# Editing a minibinder against a Verrucomicrobiaceae Rrf2 family regulator

The target is an Rrf2 family transcriptional regulator from Verrucomicrobiaceae.

Target sequence: MLKIGKLAQQAIAAASYLAEQYDEDETRVSAREIADARDLPRPVVAKVLAQLSLHGITSGTTGPSGGYRLARPPENVSLHEIVAVFERPDVRPMCPFGPNWCGSGPPCPMHEAIARVSHDVERFLQKQNLGPFRGLRSSPARSEPADGKP

Starting binder: GKSISAAALKRILREYRDEAEENGDEKSAFILSYYLMEFENADDDEEDVVEWLIAAFGLRDGDEEEYEDFMENGGGFSEETAEKIAEAILEEIN

The two are predicted to dock like this:
């Protein structure tokens, strides 16, 4: 896993925002707020949240207090489990020369070295969680327009 | 006309959600329920939800690159289900 896909990166961006907003009051935020906060397209956020919710990482609900939140504390959401949601069914070994070289014939001379780096990246993702994003929350007005003052 | 109403889009999504449930396709049914939930949370701007859902299905001119990216990393649905919904939307627009 030398490369994290675009959708997985966008999912981490969205989920990290939910980690910043996570509190004991079970505060929920709209897909619009997430998209604005992370400069993400609205269709991408909707897709990401539906997929993350399908896998029990986020939770969505309707109504006056509707919106999204993490389904678990940020410390209990690994980066790996987010990335894993968006892995393609047809997973190919990562290859610096592109998908049409390695796997179409004999492995290149760097195959084993690349596999080791890919394994180290995957292990890093398994060790990391969203807990650090909770600590980035330093102002009650972070989700409010009042943060426009210098 | 040249667009789809929120009522028509919701009807299409519900139809495919119910079909997915009957066929045991729980993933598609769950995803469609989530898209329908966005209409319930839209306040008074269901047209905004229509706009980004149409974009999510790759039905905007010049969105081919965005459509490929949408599908590349696991899409919302099976490619077959996504194509069926896109065709139903196009039929309603035309």
């Amino acid at each position: 896993m030398l490369k994290i896909g675009k959708l997985a990166q966008q999912a981490i961006a969205a989920a990290s925002y939910l980690a910043e907003q996570y509190d004991e009051d079970e505060t929920r935020v709209s897909a619009r707020e997430i998209a604005d906060a992370r400069d993400l397209p609205r269709p991408v956020v909707a897709k990401v949240l539906a997929q993350l919710s399908l896998h029990g990482i986020t939770s969505g609900t309707t109504g006056p207090s509707g919106g999204y939140r993490l389904a678990r504390p940020p410390e209990n959401v690994s980066l790996h489990e987010i990335v894993a949601v968006f892995e393609r069914p047809d997973v190919r070994p990562m290859c610096p020369f592109g998908p049409n070289w390695c796997g179409s014939g004999p492995p290149c001379p760097m195959h084993e070295a690349i596999a080791r780096v890919s394994h180290d990246v995957e292990r890093f993702l398994q060790k990391q969680n969203l807990g650090p994003f909770r600590g980035l929350r330093s102002s009650p007005a972070r989700s409010e327009p009042a943060d426009g003052k210098p | 006309g040249k667009s789809i109403s929120a009522a028509a889009l919701k009807r299409i999504l519900r139809e495919y959600r119910d079909e997915a449930e009957e066929n045991g396709d729980e993933k598609s049914a769950f995803i469609l329920s989530y898209y329908l939930m966005e209409f319930e949370n839209a306040d008074d701007d269901e047209e905004d939800v229509v706009e980004w859902l149409i974009a999510a299905f790759g039905l905007r001119d010049g969105d081919e690159e965005e459509y490929e990216d949408f599908m590349e990393n696991g899409g919302g649905f099976s490619e077959e289900t996504a194509e069926k919904i896109a065709e139903a939307i196009l039929e309603e627009i035309n």

All structures and binding outcomes here are computational predictions, and none has been measured.

## Helix 2 and its surroundings

Introducing E38S+E40D+E72K into the starting binder greatly decreases its predicted affinity. In the parent, helix 2 uses Glu38 to hydrogen-bond to target Tyr68 and Glu40 to pack against target Thr62, while Glu72 in helix 4 grazes target Arg88. The variant has no reliable pose. Shorter side chains may fall short of their partners, and lysine may repel the arginine, but these effects cannot be separated.

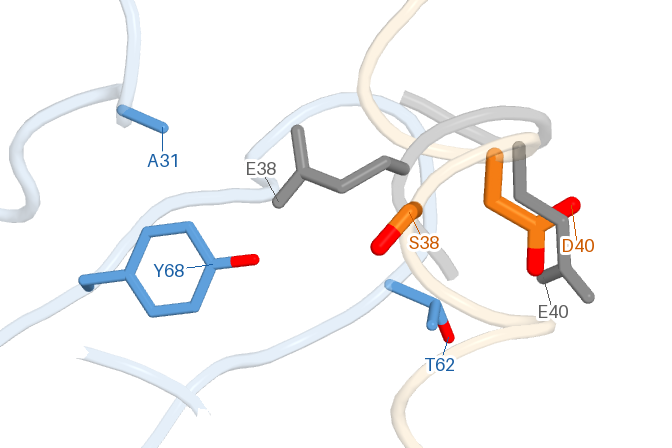
E38S and E40D near target Ala31, Thr62 and Tyr68, with old side chains gray, new ones orange and target residues blue. Each close-up shows one of several predicted models, with close polar atoms joined by dashes; only those that persist from model to model count as bonds in the text.

For the I31L+Y34H+W52Y design, we'd expect stronger binding than the parent's. In helix 2, Leu31 keeps target Ala50 and trades Gln51 for Leu54, a more hydrophobic partner. His34 gives up the tyrosine's hydrogen bonds to target Ser53 and Gly60 and nestles against Leu49, Ala50 and Tyr68. In helix 3, Tyr52 covers target Arg42, Pro43 and Ala46, as tryptophan did.

Binder Phe70 leaves target Lys47, but binder Tyr35, Asp43 and Asp44 gain target Ala50, Ser30 and Arg42, respectively. Smaller rings may let the binder seat better, though no edit is isolated. This design becomes the parent.

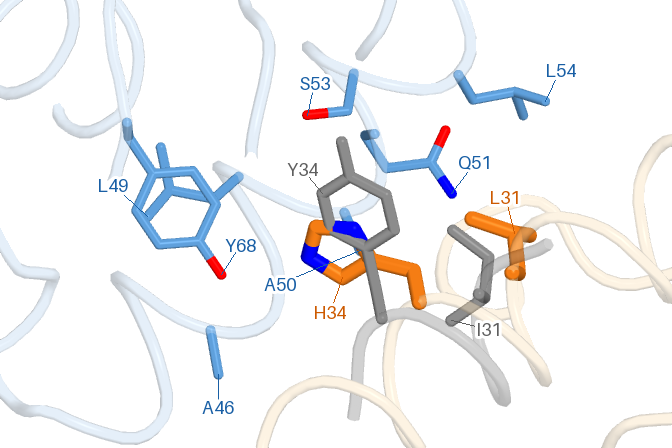
Y34H and I31L with target Leu49, Ala50, Gln51, Ser53, Leu54 and Tyr68.

The G74W edit seems to help predicted binding. Neither glycine nor tryptophan at this helix 4 position touches the target steadily, although the backbone of binder Asp43 gains a hydrogen bond to target Arg32. The effect may be indirect, as the local contacts do not explain it. Trp74 is carried forward.

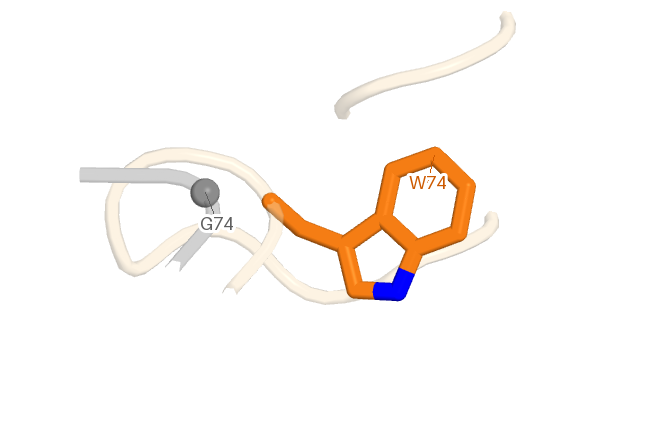
G74W, with no target residue close enough to draw.

The F30H+M37Q design shows poorer predicted binding. Like the phenylalanine, His30 in helix 2 lies against target Ser53 and Leu54, and it adds hydrogen bonds to Ser53 and the Leu54 backbone. Binder Met37 spans target Gly60, Thr61, Thr62 and Tyr68, whereas Gln37 retains only Thr62. Binder Asp43 also stops packing against target Arg32. The new polar bonds apparently cannot repay the lost packing, and the parent stays.

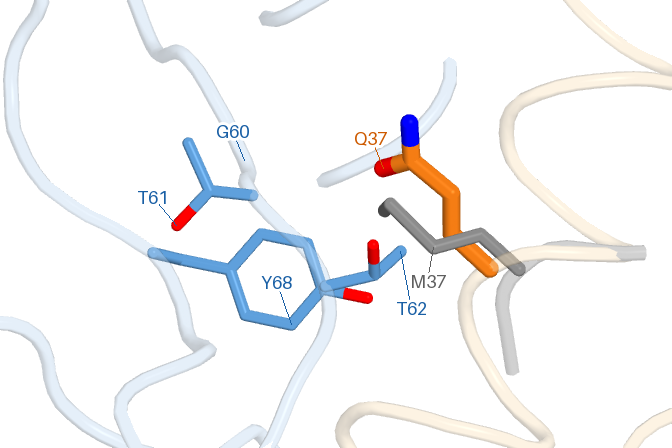
M37Q beside target Gly60, Thr61, Thr62 and Tyr68.

After M37V alone, the predicted affinity is much lower. Valine also reaches only target Thr62. Binder Asn41 gains a hydrogen bond to the target Thr61 backbone, but binder Asp43 loses target Ser30 and Arg32. Since both a polar and a short hydrophobic replacement shrink the contact, this stretch of the target probably suits methionine's combination of length, flexibility and nonpolar surface.

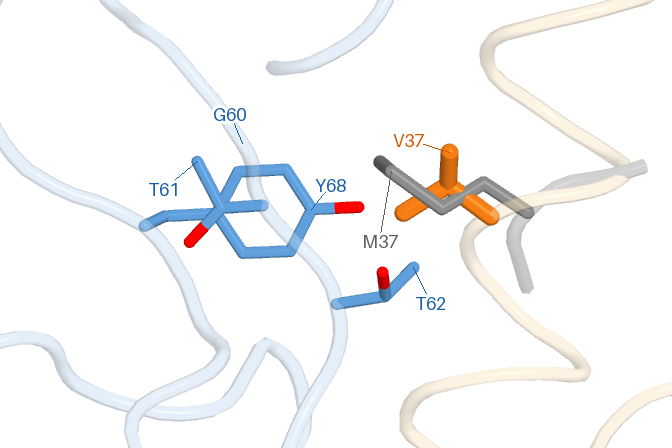
M37V beside target Gly60, Thr61, Thr62 and Tyr68.

## The acidic loops

Introducing D44E leaves predicted affinity about unchanged. In the loop after helix 2, either acid forms a salt bridge with target Arg42, and the longer glutamate also rests against target Arg32. Charge seems to matter more than length here. The parent keeps Asp44.

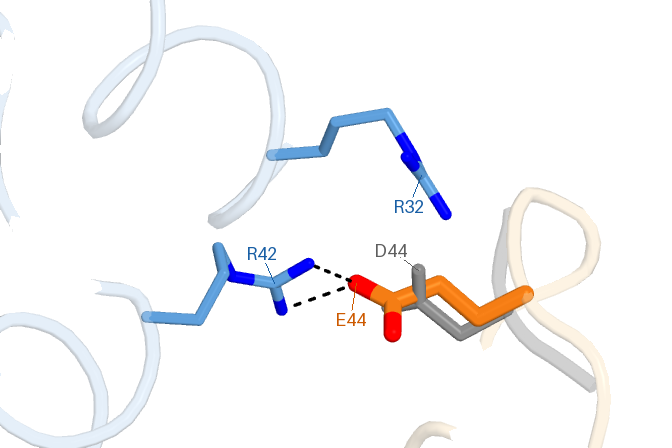
D44E with target Arg32 and Arg42.

For E66I, we'd expect far weaker binding than the parent's. The edit exchanges this loop residue's salt bridge to target Lys47 for packing on target Pro43 and Val44. Binder Glu65 and Asp69 pick up target Lys6 and Leu7, but binder Tyr35 loses target Ala46, and binder Asp43 loses its hydrogen bonds to target Ser30 and Arg32. Hydrophobic contact appears a poor substitute for an acid beside this lysine, and the effects spread across the interface.

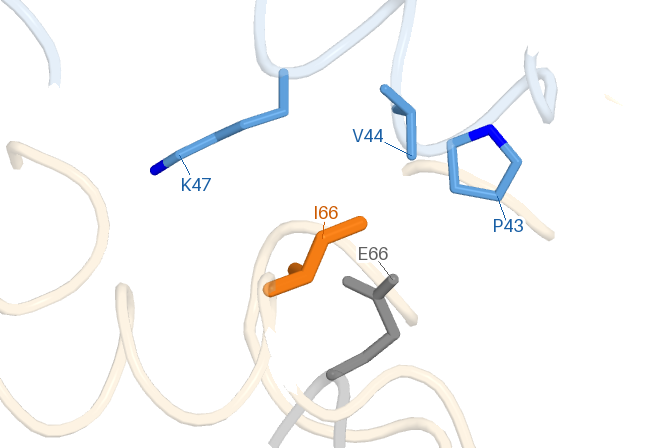
E66I with target Pro43, Val44 and Lys47.

## The face around target Ala50 and Pro43

The L31A+H34L pair seems to hurt predicted binding badly, leaving no dependable pose. In the parent, Leu31 covers target Ala50 and Leu54, while His34 packs against target Leu49, Ala50 and Tyr68 and hydrogen-bonds to the Ala50 backbone. Alanine offers less surface, and leucine's side chain cannot hydrogen-bond. Either loss could unseat helix 2.

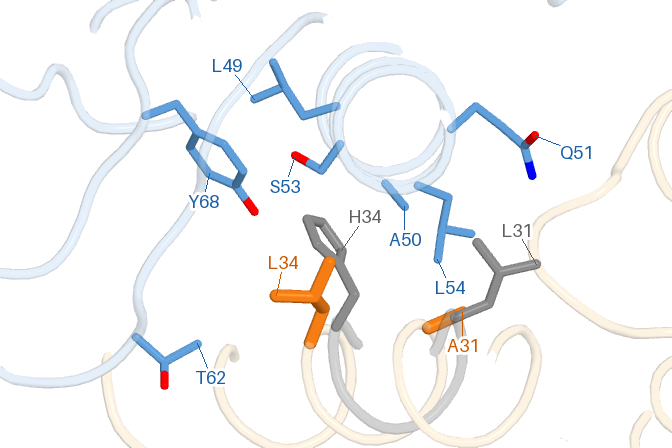
H34L and L31A with target Leu49, Ala50, Ser53, Leu54 and Tyr68.

The F30L+H34F+E65A design shows much poorer predicted binding and cannot be placed on the target with confidence. It removes the Phe30 ring from target Ser53 and Leu54, the His34 hydrogen bond to target Ala50, and the Glu65 salt bridge to target Lys6. Phenylalanine preserves a ring at position 34 but lacks histidine's polar nitrogens, which may be part of the cost.

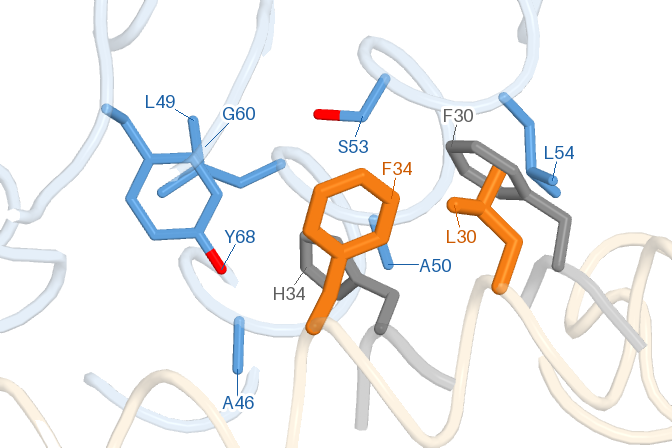
H34F and F30L with target Leu49, Ala50, Ser53, Leu54 and Tyr68.

After D43L+A55S+A56S, the predicted affinity is far lower. Leu43 makes none of the aspartate's contacts with target Ser30 and Arg32. In helix 3, both serines still touch target Pro43, but position 56 loses target Lys47. Binder Asp45 gains a salt bridge to target Arg32 as binder Asp44 loses its bridge to target Arg42. The design plausibly mismatches two surfaces, putting a hydrophobe by arginine and hydroxyls against a nonpolar proline ring.

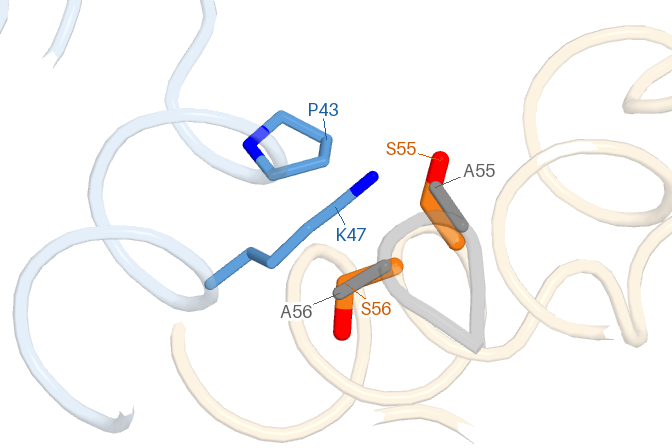
A56S and A55S with target Pro43 and Lys47.

Introducing K27M+H34F+Y52W sharply decreases predicted affinity, and no trustworthy pose emerges. In the parent, Lys27 lies against target Leu54, His34 bonds to the target Ala50 backbone, and Tyr52 covers target Arg42, Pro43 and Ala46. Tryptophan made those same contacts in the starting binder, so suspicion falls more on the recurring H34F, although that edit is never tested alone.

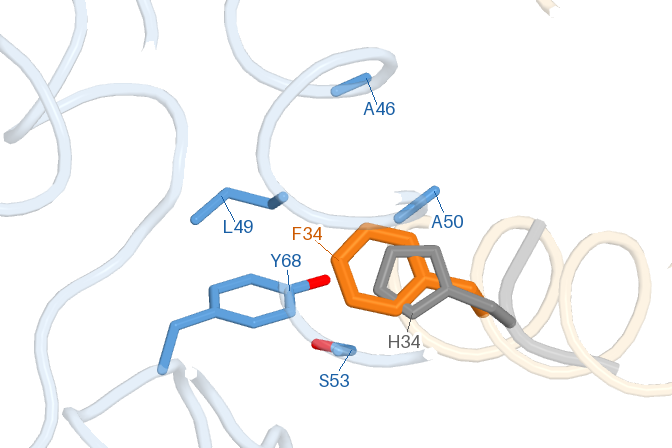
H34F with target Ala46, Leu49, Ala50, Ser53 and Tyr68.

## Polar contacts and the periphery

For E38R+D44L, we'd expect much weaker binding than the parent's. Binder Glu38 hydrogen-bonds to target Tyr68 and binder Asp44 pairs with target Arg42, whereas the variant's binding geometry is unresolved. Removing both acids and adding an arginine probably sits badly with a surface bearing Arg32, Arg42 and Lys47.

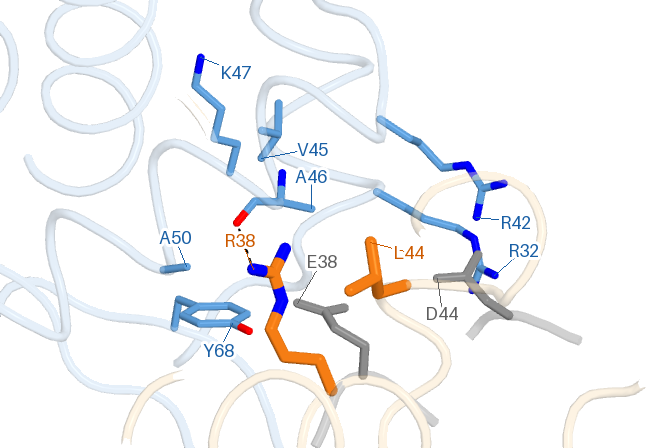
E38R and D44L with target Arg32, Arg42, Lys47 and Tyr68.

The Y35W+D44E+G76A combination seems to hurt predicted binding severely. Trp35 in helix 2 keeps the tyrosine's packing on target Ala46 and Ala50, and Glu44 behaves as it did alone, when it was neutral. Ala76 loses the glycine's faint touch on target Gln51, and neighbouring binder Gly75 loses its backbone hydrogen bond to that residue. The larger ring or a less flexible loop is therefore the likelier cause.

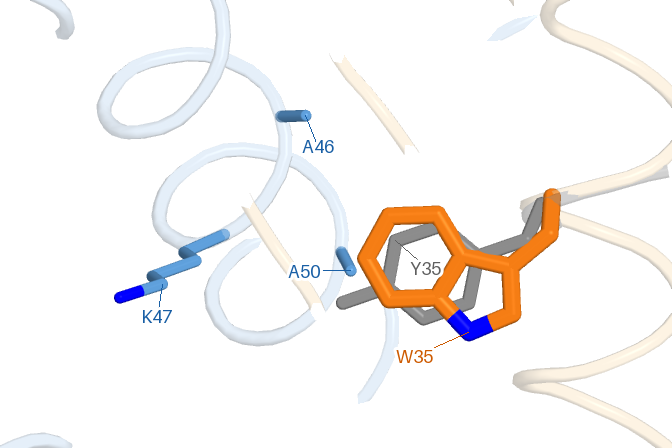
Y35W with target Ala46, Lys47 and Ala50.

The L53Q+E65Q+E66I design shows far poorer predicted binding. Gln53 in helix 3 loses the leucine's marginal contact with target Ala46, and the loop edits remove the salt bridges to target Lys6 and Lys47. Binder His34 and Asn41 gain hydrogen bonds to target Tyr68 and Thr61, but binder Asp43 again loses its bonds to target Ser30 and Arg32. E66I was very costly alone and could account for much of this.

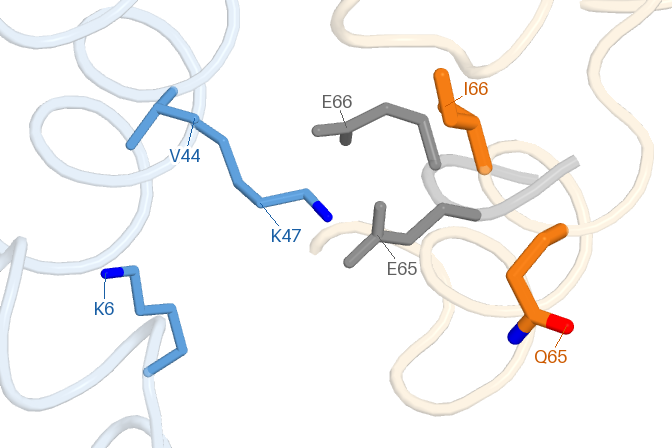
E66I and E65Q with target Lys6, Val44 and Lys47.

After V50A+R60E, the predicted affinity is higher. Neither position, in helix 3 and the following loop, contacts the target steadily before or after. Binder Asn41 gains packing on target Tyr68 and a hydrogen bond to the Thr61 backbone, and binder Asn73 bonds to target Lys47. Meanwhile binder Tyr35, Met37 and Asp43 let go of target Ala46, Tyr68 and Ser30, respectively. A more negative binder may suit this basic surface, or the helices may settle differently. Both edits are carried forward.

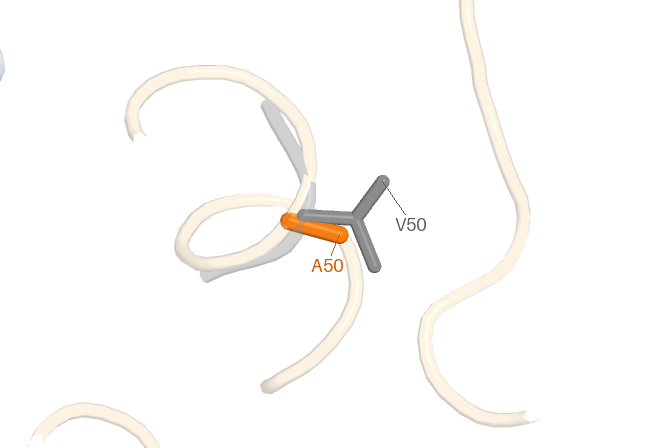
V50A, with no target residue close enough to draw.

Introducing N41K greatly decreases predicted affinity, with no convincing pose. At the end of helix 2, the parent's Asn41 hydrogen-bonds to the target Thr61 backbone and fits against target Gly67 and Tyr68. A long, positive lysine probably cannot reproduce the fit of that compact amide. The parent stays.

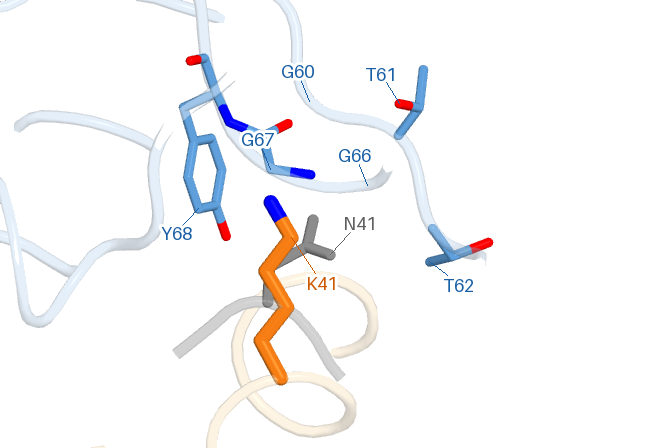
N41K laid onto the parent's pose, with target Gly60, Thr61, Thr62, Gly66, Gly67 and Tyr68.

## The whole interface

The best design carries I31L+Y34H+V50A+W52Y+R60E+G74W. It has a confidently modelled interface and is predicted to bind far better than the starting binder.

Final binder: GKSISAAALKRILREYRDEAEENGDEKSAFLLSHYLMEFENADDDEEDVAEYLIAAFGLEDGDEEEYEDFMENWGGFSEETAEKIAEAILEEIN

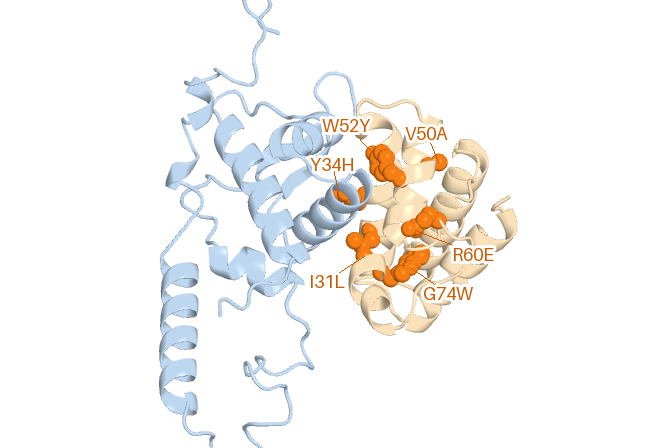
The final complex, with the target pale blue, the binder pale orange and side chains that differ from the start as orange spheres.

The predictions favor a binder whose helix 2 covers target Leu49, Ala50, Ser53 and Leu54 with Phe30, Leu31, His34 and Tyr35, the histidine supplying both a ring and a hydrogen bond. Along target Gly60 to Tyr68, they favor a long nonpolar side chain at binder position 37 and a compact amide at 41, with Glu38 bonding to target Tyr68. Around target Pro43, they favor binder Tyr52 and small nonpolar residues at 55 and 56.

Near target Arg32 and Arg42, the predictions favor acids at binder positions 43 and 44, with either aspartate or glutamate serving at 44. They also favor keeping binder Glu66, although its salt bridge is not among the final contacts, and the glycine loop that bonds to target Gln51. Edits away from the interface can help too, as Trp74 and the Ala50 and Glu60 pair suggest.

The clearest edits to avoid are M37V, N41K and E66I, each very costly alone in the predictions. Replacing His34 with a purely hydrophobic residue or stripping other interface acids also looks unfavorable, though that evidence comes only from combined edits.